# Designing a minibinder against glutathione-dependent formaldehyde-activating enzyme

The target is a bacterial glutathione-dependent formaldehyde-activating enzyme.

Target sequence: MDTVNRTLTGRCHCGAIGYTMPADVVHNCLCHCSDCRRHAGAPMVAWAMVPAEAVSIRGEPATYVSSEHGRRLFCRDCGTGLFYRNEHMLPGMLDIQTGTLDDPGALPPTAHIQTAEEVAWMEDAHALPRFTRYPAP

Starting binder: QQSLSEELERNLRRAKRQYRKLKKKLKKNHHDGDGGDEDKEKLEFYRYLFRQMKRLLKRNRRRDHQDDDDDQQ

Folding the sequences together gives this model.
Amino acid sequence: MDTVNRTLTGRCHCGAIGYTMPADVVHNCLCHCSDCRRHAGAPMVAWAMVPAEAVSIRGEPATYVSSEHGRRLFCRDCGTGLFYRNEHMLPGMLDIQTGTLDDPGALPPTAHIQTAEEVAWMEDAHALPRFTRYPAP
Amino acid sequence: QQSLSEELERNLRRAKRQYRKLKKKLKKNHHDGDGGDEDKEKLEFYRYLFRQMKRLLKRNRRRDHQDDDDDQQ
């Protein structure tokens, strides 16, 4: 409600790729599928989906053809994964890795998806000890 | 550049075309269990997606209507 009209910004680690997106998104989720995990090198990935034409991209992302219709866009200079497109399943839509937002707290996920492929220990990851920095030796 | 509502409407129409193709495919192939399960999951995803896109459209249309009312003052 309070975020409907604002524009969010993000970038790859090195800054060669930047983007703007609307804060009012179609869906916002944590994906646990093995394809996302392997491509990001992470146990899950946060995605927000918006119409592709509502996104402004600076720079030239590289494209990895991940399946017949799947396209994963990343920075060739620093490796940051940024976007996902699938014109067969998701025509005209762009998924954005919200961990790359300048303020990732702006879009808290509202669902977990693809939990059939969730790494089992992720269910209890919240119960692990928490250290503000590093644990004491 | 088109408004978010116009983009959502276009994308909803495009997604509905894919949904109709998939629904027609399932009607012809009701004995293909493994292929059928994946296609059924895609149909459920499209129904979820349509609901989310419609919800967002309603929210944006109400705001557009409110802005028009404010301009008449």

All structures and binding effects described here are predicted by computer, not measured at the bench.

## Trial 1

What do K42V and R63L do in the binder's second helix?

Prediction: The score is about unchanged, so the starting design stays. Lys42 originally touches target Met89, while Arg63 meets target Val4 and hydrogen-bonds to Asn5. The variant cannot be placed reliably, leaving its contacts unknown.

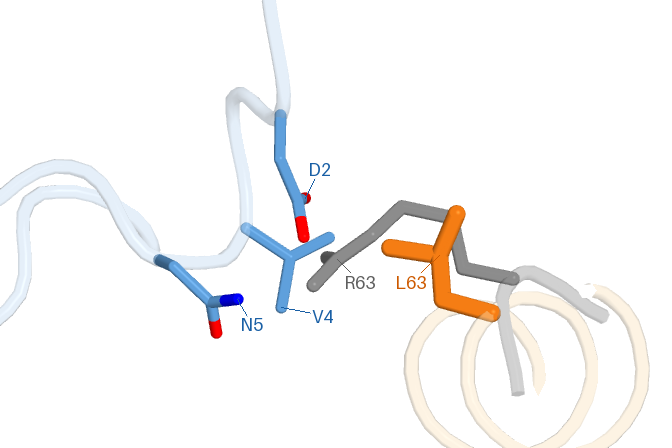
R63L near target Asp2, Val4 and Asn5, with the old side chain gray, the new one orange and target residues blue. Dashes in these pictures mark polar contacts in a single prediction; only those that persist from model to model count as bonds in the text.

## Trial 2

How do L8S and R14W fare in the first helix?

Prediction: The pair is expected to hurt and is dropped. Leu8 rests on target Pro51, and Arg14 on Pro91. Serine may give up useful nonpolar surface, or tryptophan may be too bulky, but the new arrangement is too uncertain to tell.

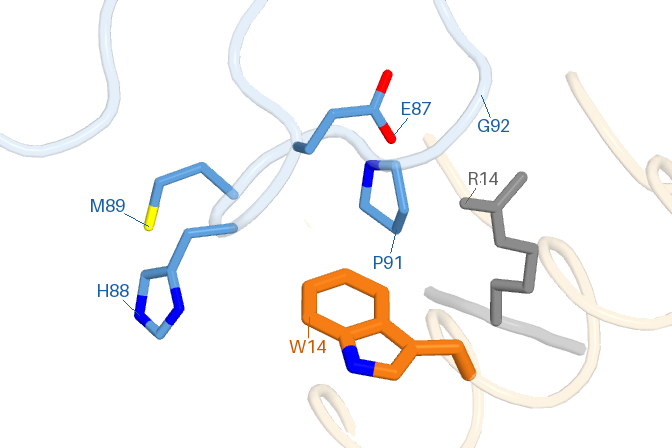
R14W beside target Glu87, Pro91 and Gly92.

## Trial 3

What follows from E7V with M53Y?

Prediction: The variant scores level with the start and is not kept. Val7 still touches target Pro51 and removes a negative charge near target Glu53. Tyr53 meets target Met93, where methionine met Val26. Binder Leu49 gains contact with target His27, but Leu4 leaves Pro51, so gains and losses may cancel.

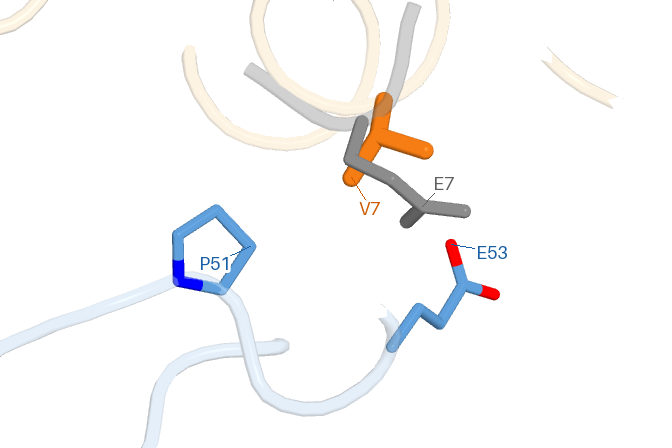
E7V beside target Pro51 and Glu53.

## Trial 4

What happens with R14V, Q18Y, Y46Q and Y48Q together?

Prediction: Predicted affinity falls, and the swaps are discarded. Arg14 and Gln18 originally touch target Pro91, Tyr46 hydrogen-bonds to the backbone of target Met89, and Tyr48 lies against His27. Losing the aromatic rings could be costly, though no dependable structure emerges and no swap can be singled out.

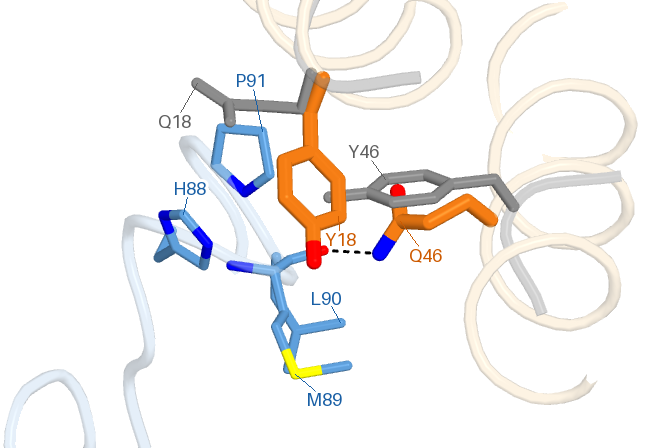
Q18Y and Y46Q beside target His88, Met89, Leu90 and Pro91.

## Trial 5

Does R63K alone change anything?

Prediction: It scores about the same, and arginine stays. Lysine keeps the positive charge but holds neither the contact with target Val4 nor the hydrogen bond to Asn5. Those interactions seem to contribute little.

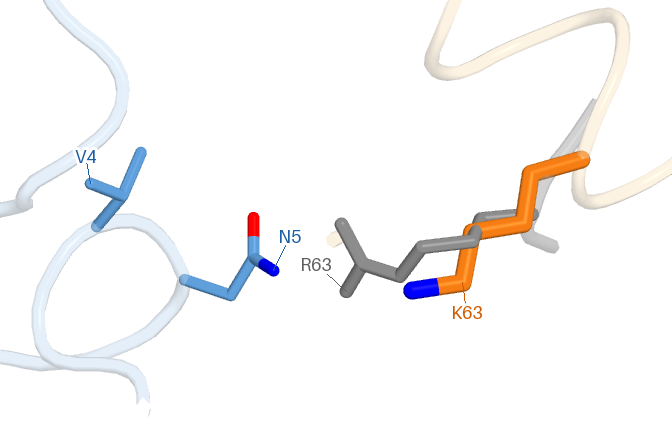
R63K near target Val4 and Asn5.

## Trial 6

What about N11F, in the first helix?

Prediction: Predicted binding holds steady, and the swap is not adopted. Asn11 touches target Met93 and hydrogen-bonds to the Gly92 backbone. Phenylalanine instead lies against target Leu90, Pro91 and Met93, while binder Leu49 reaches target His27. The added nonpolar contact may just repay the lost hydrogen bond.

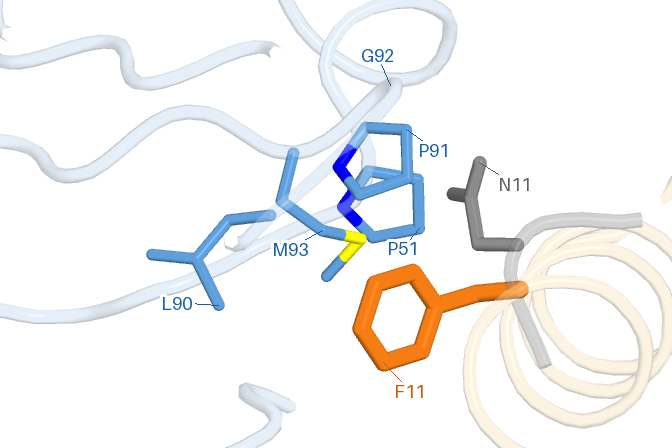
N11F among target Leu90, Pro91, Gly92 and Met93.

## Trial 7

How does the design respond to R10L?

Prediction: The score barely moves, so the start remains the best design so far. Arg10 forms a salt bridge with target Glu53, whereas leucine finds no lasting partner. The bridge appears dispensable, perhaps because water competes well for surface charges.

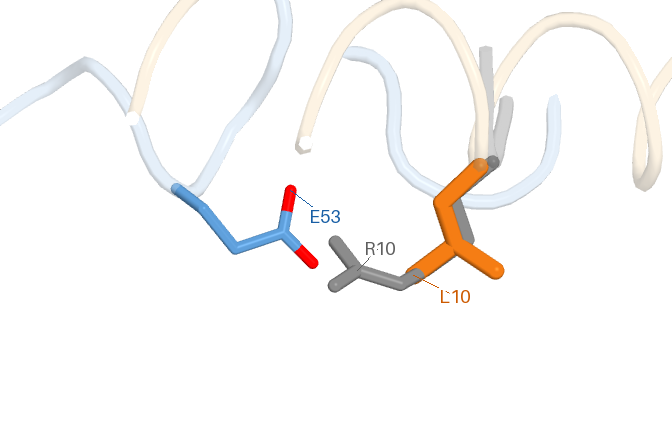
R10L near target Glu53.

## Trial 8

What does F45D do in the second helix?

Prediction: It is expected neither to help nor to hurt, and is left behind. Phe45 touches target Leu90, while aspartate touches Met89. Binder Tyr46 loses its hydrogen bond to the Met89 backbone, but Ala15 reaches target Pro91 and Gln18 hydrogen-bonds to His88. This rearrangement may compensate for the missing ring.

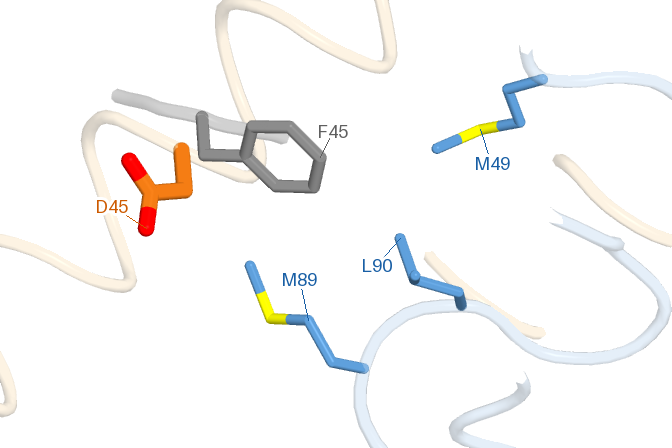
F45D near target Met49, Met89 and Leu90.

## Trial 9

Where do F45L and R59F leave the design?

Prediction: It scores much as before, and neither swap is retained. Leucine replaces the ring that touches target Leu90, and Phe59 cannot form arginine's salt bridge with target Asp24. With the variant's position in doubt, contacts cannot explain the tie.

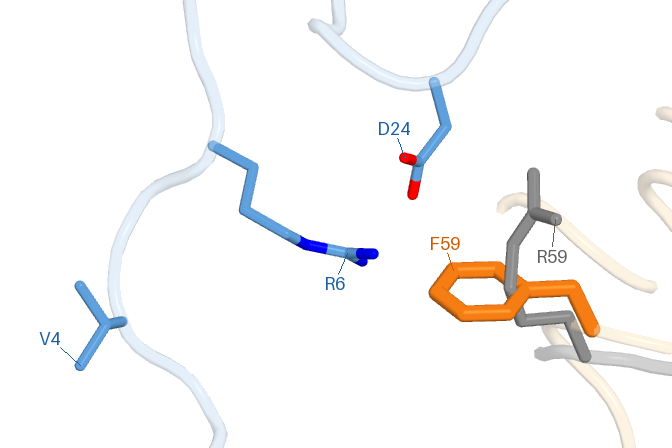
R59F near target Val4, Arg6 and Asp24.

## Trial 10

What is the effect of L4Y, near the start of the first helix?

Prediction: The swap is predicted to strengthen binding and gives the best design so far. Leucine touches only target Pro51. Tyrosine keeps that contact, extends to Pro22 and Ala54, and hydrogen-bonds to the Asp24 backbone. A broad ring with a polar tip probably suits this nonpolar patch bordered by backbone.

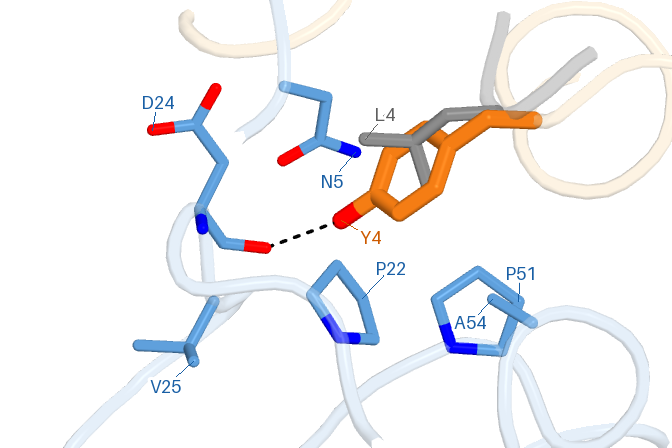
L4Y among target Pro22, Asp24, Pro51 and Ala54.

## Trial 11

With Tyr4 in place, what does Y48S do?

Prediction: The variant is inferior by the score, so Tyr48 stays. Its ring lies against target His27, and serine is probably too short to substitute. No trustworthy arrangement is found for the variant, but this lone swap suggests that Tyr48 matters.

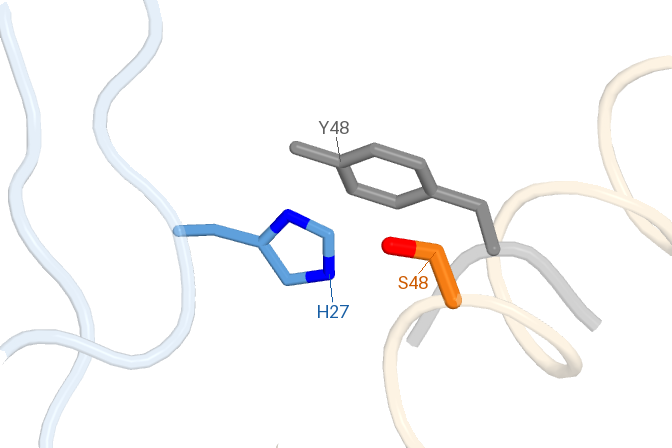
Y48S near target His27.

## Trial 12

How do N11D, Y48F, L49K and R63M fare together?

Prediction: Predicted affinity falls sharply, and the set is rejected. Beforehand, Asn11 meets target Gly92 and Met93, Tyr48 meets His27, and Leu49 grazes Val26, Met49 and Leu90. Arg63 now bonds to target Asp24 and the Val4 backbone. A lysine in nonpolar surroundings or the loss of tyrosine's hydroxyl could be responsible, but the swaps are not separated and the new structure is uncertain.

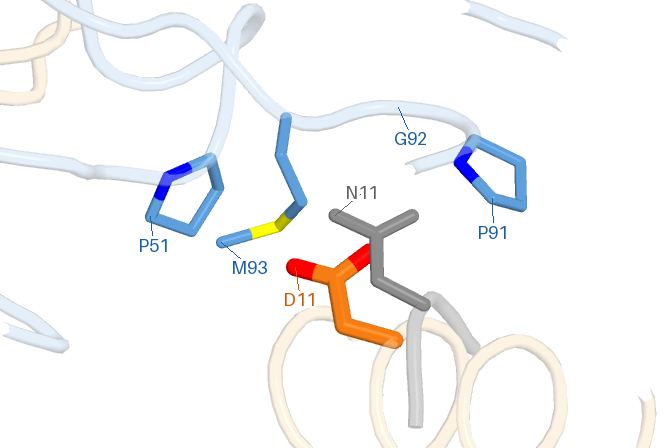
N11D near target Pro51, Pro91, Gly92 and Met93, with the variant overlaid on the earlier design's pose.

## Trial 13

What comes of R10A, E41K, Q52M and R63S?

Prediction: This set scores below the best design so far and is set aside. Ala10 and Ser63 lose the salt bridges to target Glu53 and Asp24. Position 41 still has no stable contact, and Met52 touches target Val26 as glutamine does. Binder Phe45 gains target Met89, and Tyr46 hydrogen-bonds to the His88 backbone. Losing both bridges may outweigh those gains, though no swap is isolated.

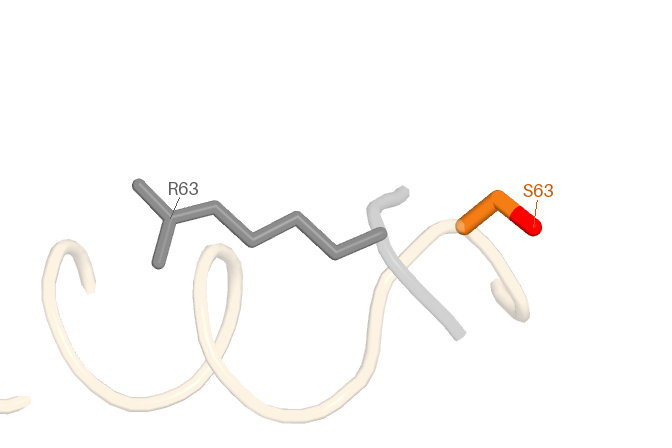
R63S, with the old binder overlaid on the new pose and no target residue near enough to draw.

## Trial 14

What happens when R14L joins Y48Q?

Prediction: The pair is predicted to weaken binding greatly and is not kept. Leucine cannot reproduce Arg14's salt bridge with target Glu87, and glutamine removes the ring beside target His27. The variant has no reliable placement. Trial 11 makes position 48 a suspect, but Leu14 may contribute.

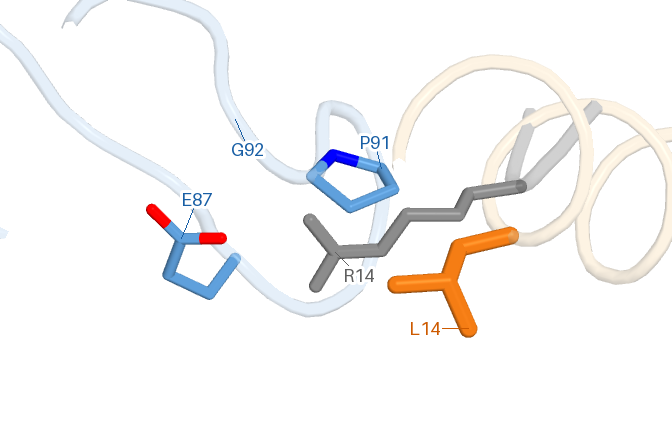
R14L beside target Glu87, Pro91 and Gly92.

## Trial 15

And R14A with R63K?

Prediction: This pair is superior by the score and is carried forward with Tyr4. Ala14 still touches target Pro91 but gives up the Glu87 bridge, and Lys63 holds none of arginine's contacts with target Val4 and Asp24. Binder Phe45 gains target Met89, while Asn11 leaves Gly92. These contacts do not readily explain the gain. Alanine may fit better beside Pro91, since R63K alone was neutral earlier, but that was in a different background.

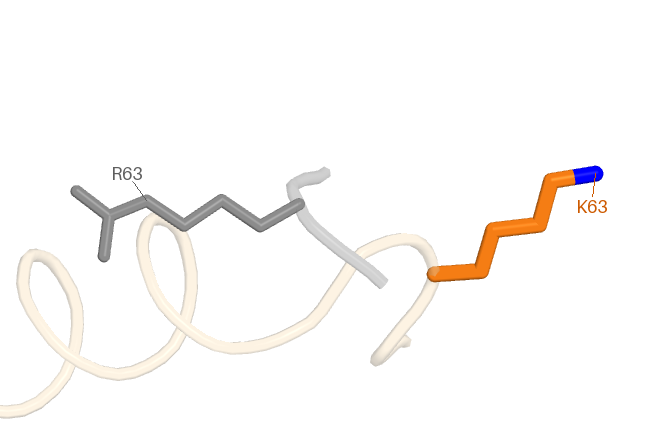
R63K, with the old binder superimposed on the new pose and no target residue within drawing range.

## Trial 16

What do E7L, N11D, A15M and Q18R do along the first helix?

Prediction: Predicted affinity rises, and all four swaps are kept. Leu7 removes the like charge beside target Glu53, stays on Pro51 and adds Ala54. Asp11 touches target Gly92 as well as Met93, and Met15 reaches Met93 where alanine had no steady partner. Arg18 keeps glutamine's contacts with target His88 and Pro91 and adds hydrogen bonds to the Glu87 and His88 backbone. Binder Leu49 also gains target His27. Fuller packing and backbone bonding plausibly help, but the credit belongs to the group.

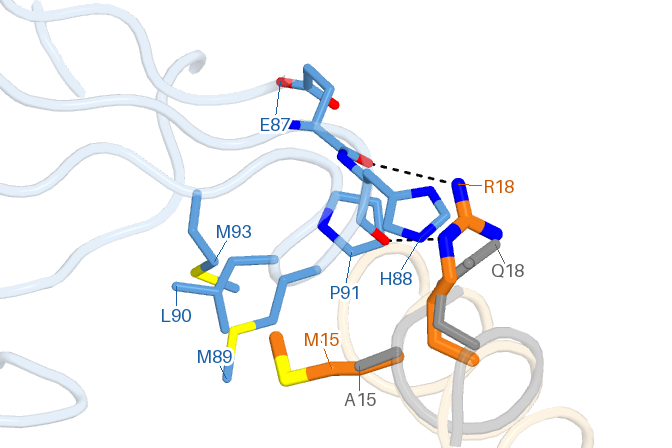
Q18R and A15M beside target Glu87, His88, Pro91 and Met93.

## The resulting design

The best design overall carries L4Y, E7L, N11D, R14A, A15M, Q18R and R63K. It scores far above the start, and its interface is modelled with confidence.

Final binder: QQSYSELLERDLRAMKRRYRKLKKKLKKNHHDGDGGDEDKEKLEFYRYLFRQMKRLLKRNRRKDHQDDDDDQQ

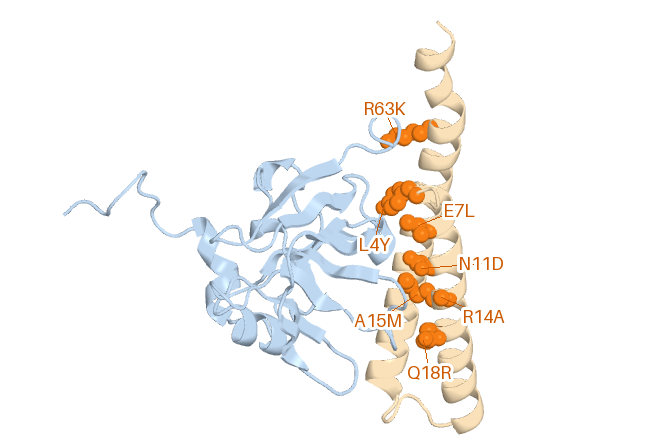
The whole final complex, with the target pale blue, the binder pale orange and side chains that differ from the start as orange spheres.

## What this target wants

The predictions favor tyrosine at binder positions 4 and 48, each supported by a single swap. Tyr4 covers the target's Pro51 patch and bonds to the Asp24 backbone. Tyr48 lies against target His27 and, in the final model, hydrogen-bonds to it.

On the first helix, they favor nonpolar Leu7 and Leu8 at target Pro51, small Ala14 at Pro91, Met15 at Met93 and a long hydrogen-bond donor, Arg18, at the Glu87–His88 backbone. This evidence comes only from combined swaps. On the second helix, the model places Tyr46 against target Met89, Leu49 against His27 and Met49, and Met53 and Leu56 against Val26, though their individual worth is untested.

Binder positions 10, 11, 45 and 63 each tolerate a lone swap, so their original contacts appear replaceable. The predictions argue most clearly against giving up Tyr48. More tentatively, they discourage a charge at position 49, serine at 8 and large hydrophobic side chains at 14, each seen only in combinations that score lower.